Interviewer: The site on this target, the bacterial methyltransferase UbiE, mixes greasy leucines and tryptophans with positively charged arginines across helices and loops. How does an 88-residue minibinder accommodate both kinds of chemistry?

The target sequence is: MYPDVTELRDFYGTAMGTVVRRLIASRLRARWRNVQGLNVFGLGYPGPYLGAFRGEAARIGALMPAKQGIIAWPGEGPRQCALVDDTDLPLPDASADRILIVHGLEHCEASHRLLREVWRVLTPNGRVLLIVPNRRGVWARLDSTPFGHGRPYSRGQLDRNLQNAMFRPVDWIQALFMPPINRSLLFRSATAWERLGARLWPAFSGLILVEAVKEVYATTPKSALRSATQRLRPLPATLFAGSGDPSRSRAERSF

The starting binder is: MKEIKFKSGGKTFIITIDDPKQFEEIKKAAKELMEVFDENKEENKKEKKEVAKEAKKLGDNGEKELLFKMFEFMILDFFKDLFKALLQ

Structure prediction before any mutation:
């Protein structure tokens, strides 16, 4: 089910792939305008999109599924990528502030386990952004691009999968309205396609993007805040040292 | 409310646009796209004829790549008909 990683690399080296990257990156930047000091990761084939955050993020990494393969990322300098089991991520609990999933969920046969691992590694205030082929779109029906491979999603199906994994979707974005036709005339007018399609056939976009947060049942009584404050002075125990700082307790999610 | 009716591929389509400001934005985008189609009109027409001729020559043994290209032209024709209707 997973594509060969070189097919993904080759796609993003084409004129069509360059346009697709630009359109998606614009949507991603609009959602994540500033990641200064945040831990940012991508799962799947995120390299085309993570570069914009390298100068801002405190930590950044591309997590590439073992069944797909790995391409060195970044292309120059120290590598910030790893080969992973996408259902058992090599990250501590609550260690990632932003996770982008692209070329990932649609290829994973254990999609629920993938989502539960993403849930585990996200901080309480963290955000996941998923990008999947739209089942109703033309891009998902043709195998001429990577978006025609794997399992496409409807919005309703993706919504149910997210909720079952204890995520709450907070924003839905339809993107990629140009047809999947490798002709230069289409590439010169990509933004016109986006403007027109978003208004005339929004349900038939090539991609569905969704940003989601961890599902949280809010309880912010006065006693809960006192408990969080008392946890701010943990004993200096090296056995529990690491990314699990008690000062980042659930009370920080107060309403 | 604006209702736009057009024919493409022997079928009739209806599009309803509720917001007059949105309709002006839609026409602006459609005009931009139609200009791109017009710039390539003769080359696309020539290529379309060559693809159709080769497909007829091959008959039942037509390659999937050639049939896929014919499908691409059907998609482009649909959008061209849509843009014309929006700009009428």
């Amino acid at each position: 089910m997973y594509p060969d990683v070189t097919e993904l690399r080759d796609f993003y080296g084409t004129a069509m792939g360059t346009v697709v990257r630009r359109l998606i990156a614009s949507r991603l930047r609009a959602r994540w305008r500033n990641v200064q000091g945040l831990n940012v990761f991508g799962l799947g084939y995120p390299g085309p999109y993570l570069g914009a955050f390298r100068g801002e993020a405190a930590r950044i990494g591309a997590l590439m599924p073992a069944k797909q393969g790995i391409i060195a990322w970044p292309g120059e300098g120290p590598r910030q990528c790893a080969l992973v089991d996408d259902t058992d991520l090599p990250l501590p609990d609550a260690s990632a502030d932003r996770i982008l999933i692209v070329h990932g969920l649609e290829h994973c046969e254990a999609s629920h386990r993938l989502l539960r691992e993403v849930w585990r590694v996200l901080t309480p205030n963290g955000r996941v952004l998923l990008i999947v082929p739209n089942r109703r779109g033309v891009w998902a029906r043709l195998d001429s691009t990577p978006f025609g491979h794997g399992r496409p999603y409807s919005r309703g199906q993706l919504d149910r999968n997210l909720q079952n994994a204890m995520f709450r979707p907070v924003d839905w974005i339809q993107a990629l309205f140009m047809p999947p036709i490798n002709r230069s005339l289409l590439f010169r007018s990509a933004t016109a396609w986006e403007r027109l399609g978003a208004r005339l056939w929004p349900a038939f976009s090539g991609l569905i993007l969704v940003e989601a947060v961890k599902e949280v049942y809010a309880t912010t009584p006065k006693s809960a805040l006192r408990s969080a404050t008392q946890r701010l002075r943990p004993l200096p125990a090296t056995l529990f040292a690491g990314s699990g700082d008690p000062s980042r307790s659930r009370a920080e999610r107060s309403f | 409310m604006k209702e736009i009716k057009f024919k493409s591929g022997g079928k009739t389509f209806i599009i309803t646009i509720d917001d007059p400001k949105q309709f002006e934005e839609i026409k602006k985008a459609a005009k931009e796209l139609m200009e791109v189609f017009d710039e390539n009109k003769e080359e696309n027409k020539k290529e379309k004829k060559e693809v159709a001729k080769e497909a007829k020559k091959l008959g039942d043994n037509g390659e999937k790549e050639l049939l896929f290209k014919m499908f691409e032209f059907m998609i482009l024709d649909f959008f061209k008909d849509l843009f014309k209707a929006l700009l009428q």

Designer: We can examine that through single edits, comparing each mutant with the parent, the best design so far. All structures and binding changes here are computed predictions, not measurements.

Interviewer: The binder's Phe79, in helix 2, rests against the target's Pro179, Trp193 and Trp201. Is Phe79Gln a stronger binder?

Designer: No, it is predicted to be far weaker, with no reliable placement on the target. A polar amide is probably a poor substitute for an aromatic ring among these nonpolar rings.

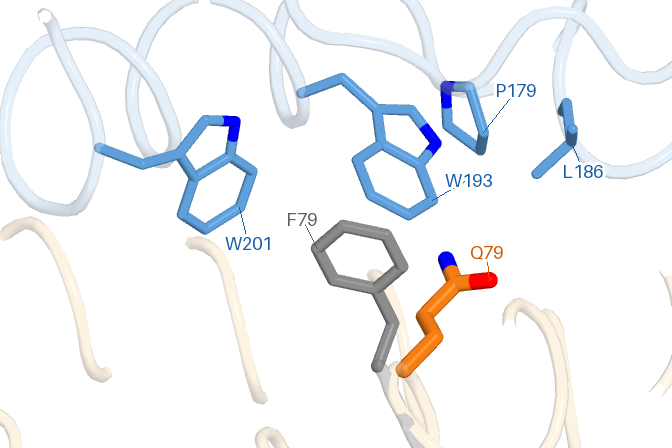
Phe79Gln overlaid on the parent's pose near Pro179, Trp193 and Trp201, with the old side chain gray, the new one orange and target residues blue. Here and below, any dashes link polar atoms that lie close in one sampled model; some don't hold up in repeat predictions, and the text doesn't count them.

Interviewer: The binder's Glu47, in helix 1, forms a salt bridge with the target's Arg183. Is it fair to say Glu47Val outperforms the parent?

Designer: No, it underperforms in the prediction. Valine touches Arg183, Leu185 and Leu186, but the binder shifts and its Glu39 loses a salt bridge to Arg188. The binder's Lys46 also ends up near Arg183, so attraction seems to give way to repulsion.

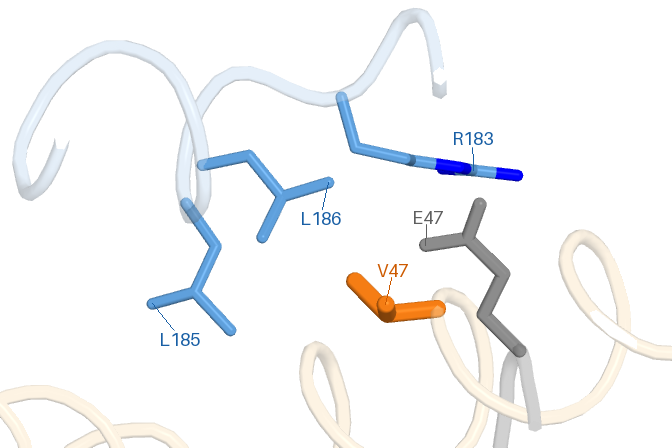
Glu47Val with the target's Arg183, Leu185 and Leu186.

Interviewer: Leu33, in the binder's helix 1, contacts the target's Ala192 and Trp193. Does Leu33Lys bring stronger binding?

Designer: No, predicted binding weakens sharply, and no convincing pose emerges. Lysine lacks leucine's branched shape, and burying its charge on a nonpolar patch is likely costly.

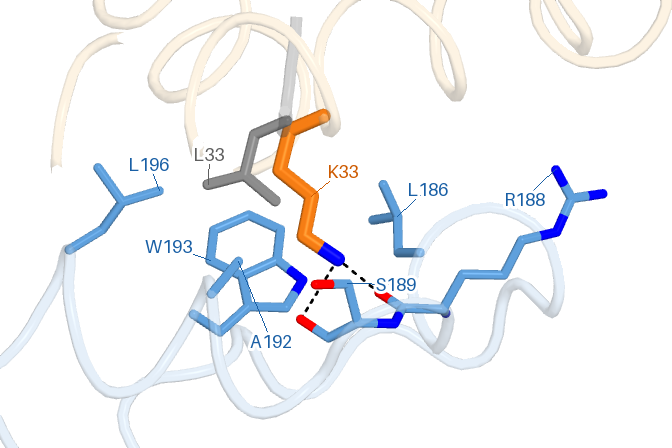
Leu33Lys near the target's Ala192, Trp193 and Leu196.

Interviewer: On the same helix, the binder's Ile26 meets the target's Leu196, Arg199 and Leu200. Suppose Ile26Trp is introduced. What happens?

Designer: Binding is expected to drop steeply, and the binder's position becomes uncertain. Tryptophan is hydrophobic too, so its bulk is the likely problem.

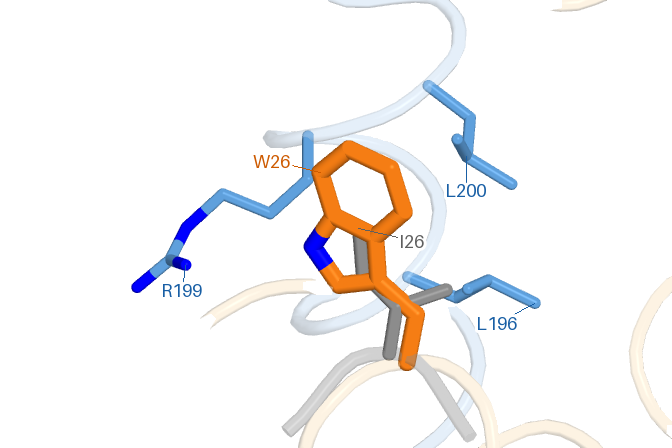
Ile26Trp with the target's Leu196, Arg199 and Leu200.

Interviewer: The binder's Glu72, in helix 2, lies against Ile181 in a target loop. Which way does affinity move with Glu72Met?

Designer: Downward, as modelled. Methionine reaches Pro179 and Pro180 as well as Ile181, while the binder's Ile75 loses Pro179 and its Phe73 loses Arg183. The wider reach may not make up for removing a negative charge near an arginine-rich surface.

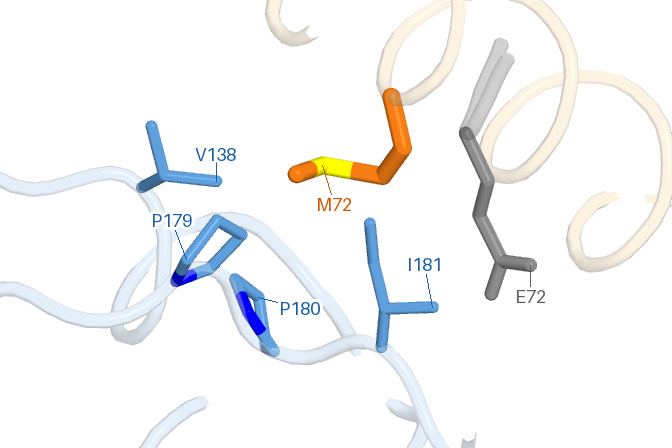
Glu72Met beside the target's Pro179, Pro180 and Ile181.

Interviewer: The binder's Glu39, in helix 1, pairs with the target's Arg188 in a salt bridge. Does Glu39Gln make a stronger binder?

Designer: No, it is predicted to bind about as well, and the parent stays. Glutamine hydrogen-bonds to the same arginine, which suggests a neutral polar partner is enough here.

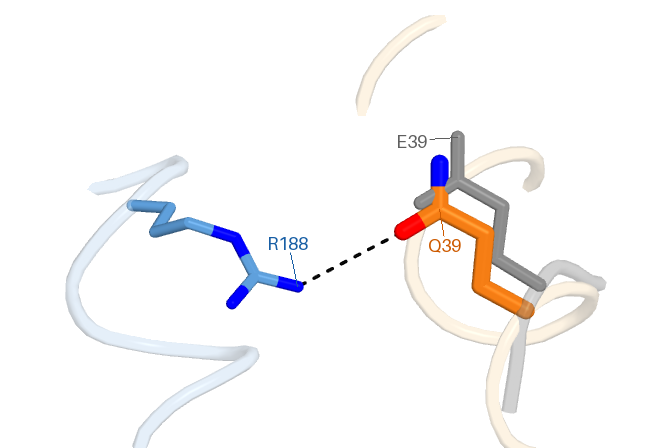
Glu39Gln with the target's Arg188.

Interviewer: Further along helix 1, the binder's Asn44 hydrogen-bonds to the target's Arg183. Would you say Asn44Leu outperforms the parent?

Designer: Yes, it does in the prediction, and it becomes the parent. Leucine settles against the target's Leu185, while the binder's Phe73 loses touch with Arg183. Covering a greasy side chain is probably worth more than a hydrogen bond that water can also supply.

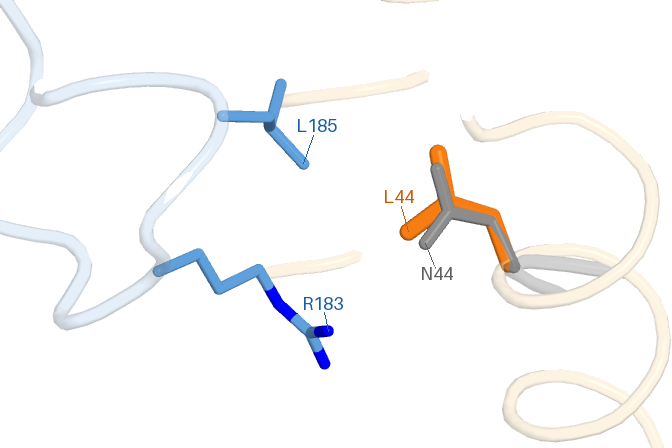
Asn44Leu with the target's Arg183 and Leu185.

Interviewer: The binder's Phe83, in helix 2, sits on the target's Trp193 and Leu196. Does Phe83Glu strengthen binding?

Designer: No, computed binding weakens greatly. Glutamate finds no lasting partner, the binder moves, and its Ile17 and Ile26 lose Leu200 and Leu196 respectively. Despite the target's arginines, this spot appears to need nonpolar cover.

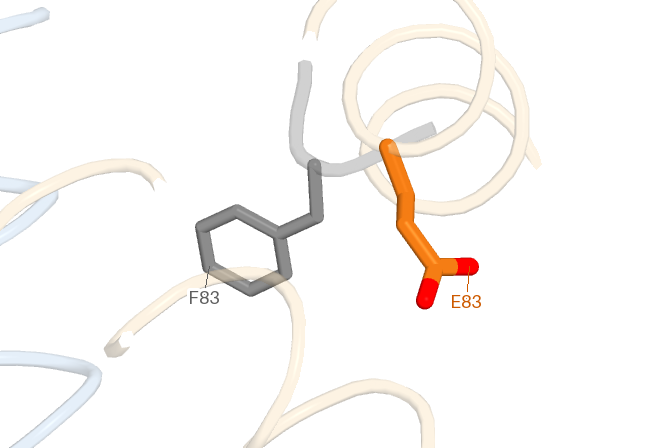
Phe83Glu, with no target residue close enough to be drawn.

Interviewer: Ile15, in the binder's second strand, only grazes the target's Leu200. What would Ile15Val do?

Designer: Probably very little to predicted binding, so Ile15 stays. Valine does rest against Leu200, but this seems a peripheral position where either branched side chain serves.

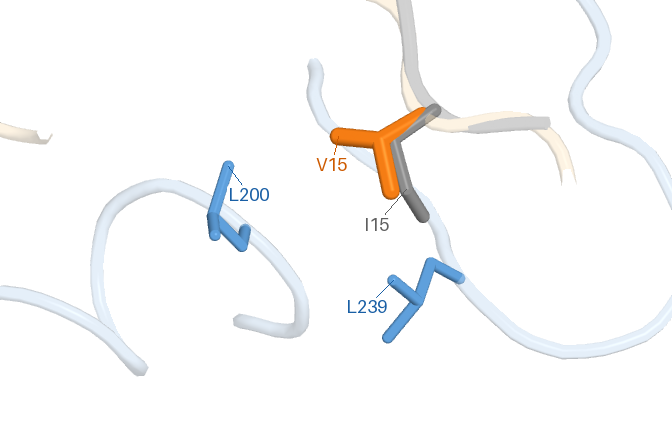
Ile15Val near the target's Leu200 and Leu239.

Interviewer: The binder's Ala29, in helix 1, touches the target's Leu196. Where does affinity go with Ala29Ile?

Designer: Upward, by prediction, and the edit joins Asn44Leu in the parent. Isoleucine reaches Ala192, Arg195, Leu196 and Arg199, and the binder's Leu33 gains Leu196. It likely fills space alanine leaves empty, outweighing losses that include the salt bridge from the binder's Glu25 to Arg199.

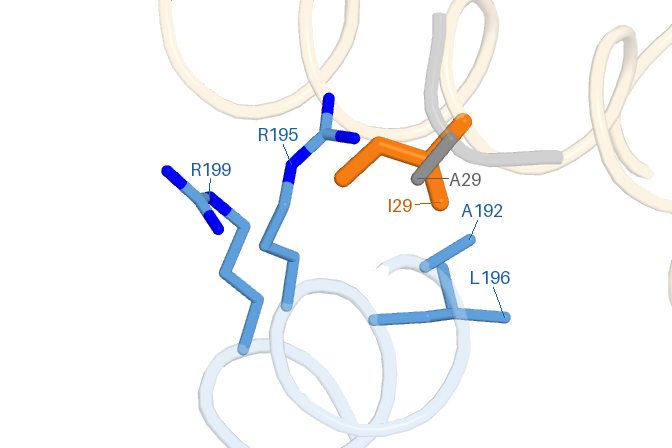
Ala29Ile with the target's Ala192, Arg195, Leu196 and Arg199.

Interviewer: Gln22, also in the binder's helix 1, now just brushes the target's Arg199. Is the Gln22Glu mutant a stronger binder?

Designer: Yes, it is predicted to be stronger, and it is carried forward. Glutamate forms a salt bridge with Arg199, plausibly replacing the one Glu25 gave up. Elsewhere, the binder's Asn40 gains Leu185, although its Lys69 comes near the like-charged Arg183.

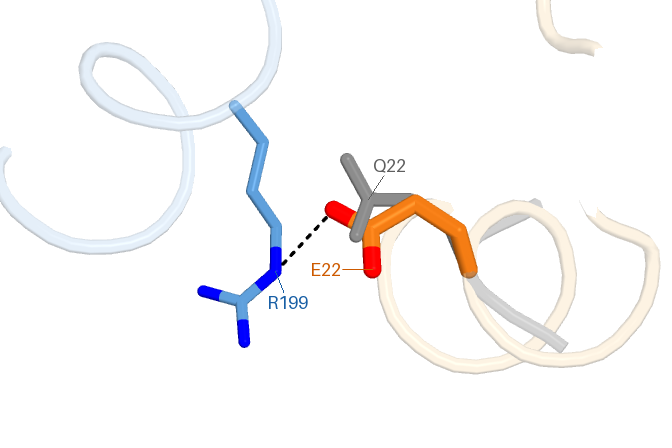
Gln22Glu with the target's Arg199.

Interviewer: The binder's Glu32, in helix 1, touches the target's Ala192 and forms a salt bridge with Arg195. Is it accurate to say Glu32Tyr beats the parent?

Designer: No, predicted performance is on par, so Glu32 remains. Tyrosine lies against Ser189 and Ala192, while the binder's Ile29 loses Arg199 and its Leu33 loses Leu196. The ring's packing may roughly offset these losses and the missing salt bridge.

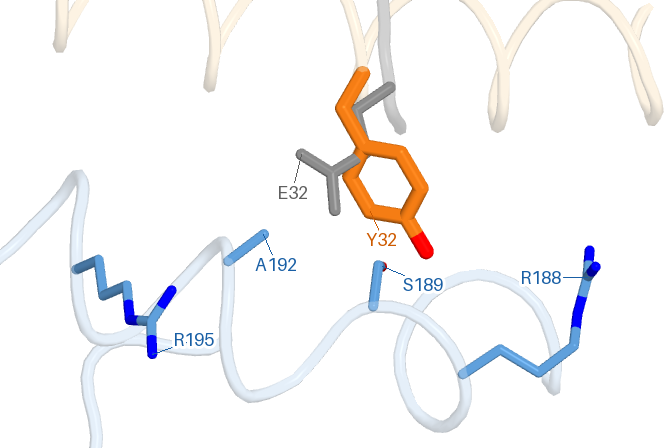
Glu32Tyr near the target's Ser189, Ala192 and Arg195.

Interviewer: Back in helix 2, the binder's Glu72 still touches the target's Ile181. Does Glu72Ser give stronger binding?

Designer: No, modelled binding weakens. Serine keeps the Ile181 contact and the binder's Lys69 moves away from Arg183, so the contacts don't explain it. Both serine and methionine remove the negative charge, which may be what matters.

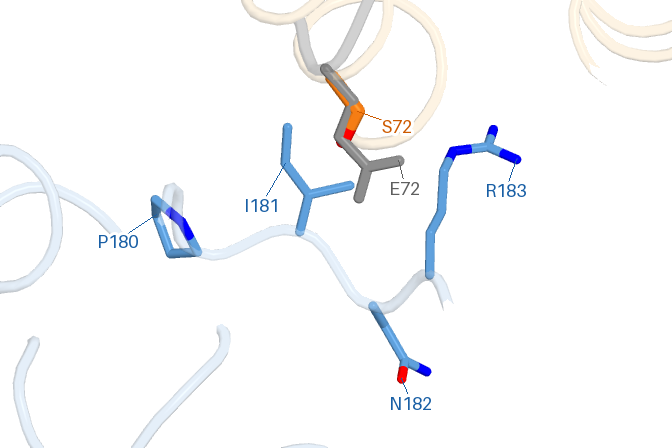
Glu72Ser near the target's Pro180, Ile181 and Arg183.

Interviewer: The binder's Leu33 now contacts the target's Ala192, Trp193 and Leu196. Suppose it becomes methionine, Leu33Met. What happens to binding?

Designer: It is expected to weaken. Methionine keeps Ala192 and Trp193 but misses Leu196, while the binder's Glu22 and Ile29 lose Arg199 and its Phe37 loses Trp193. Taken with the larger drop for lysine, this suggests that both nonpolar character and leucine's shape count.

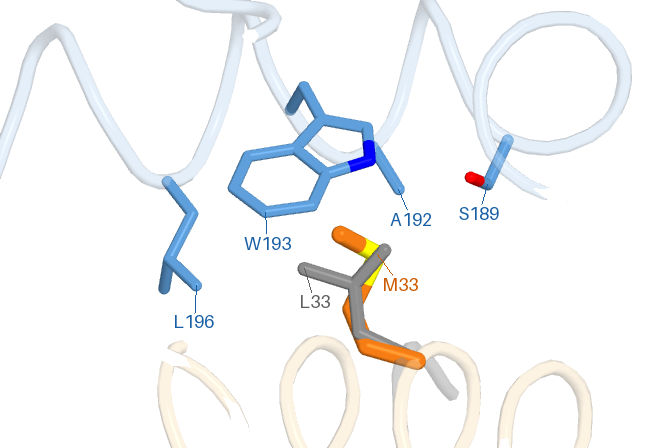
Leu33Met with the target's Ala192, Trp193 and Leu196.

Interviewer: Which design comes out best overall?

Designer: The one carrying Gln22Glu, Ala29Ile and Asn44Leu. It is predicted to bind far better than the starting design, with a confidently modelled interface.

Its sequence is: MKEIKFKSGGKTFIITIDDPKEFEEIKKIAKELMEVFDENKEELKKEKKEVAKEAKKLGDNGEKELLFKMFEFMILDFFKDLFKALLQ

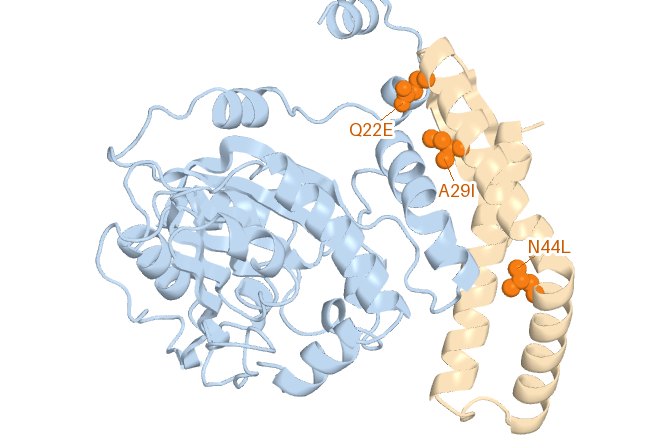
The whole final complex, with the target pale blue, the binder pale orange and the side chains that differ from the start as orange spheres.

Interviewer: So what does this target want from a binder?

Designer: The predictions favor a closely fitted hydrophobic center. That means aromatic rings at binder positions 79 and 83 against the target's Trp193 and its neighbors, and branched aliphatic residues at 26, 29 and 33 along the target helix from Ala192 to Leu200. Leucine at 44 extends that cover to the target's Leu185.

Around this center, they favor binder glutamates at 22 and 47, facing the target's Arg199 and Arg183, and at 72, though the reason there is less clear. Binder positions 15, 32 and 39 tolerate the substitutions tried. The things to avoid are polar or charged side chains in the center, tryptophan's bulk at 26, methionine in place of Leu33, and giving up the glutamate at 47 or 72 simply to gain nonpolar contacts.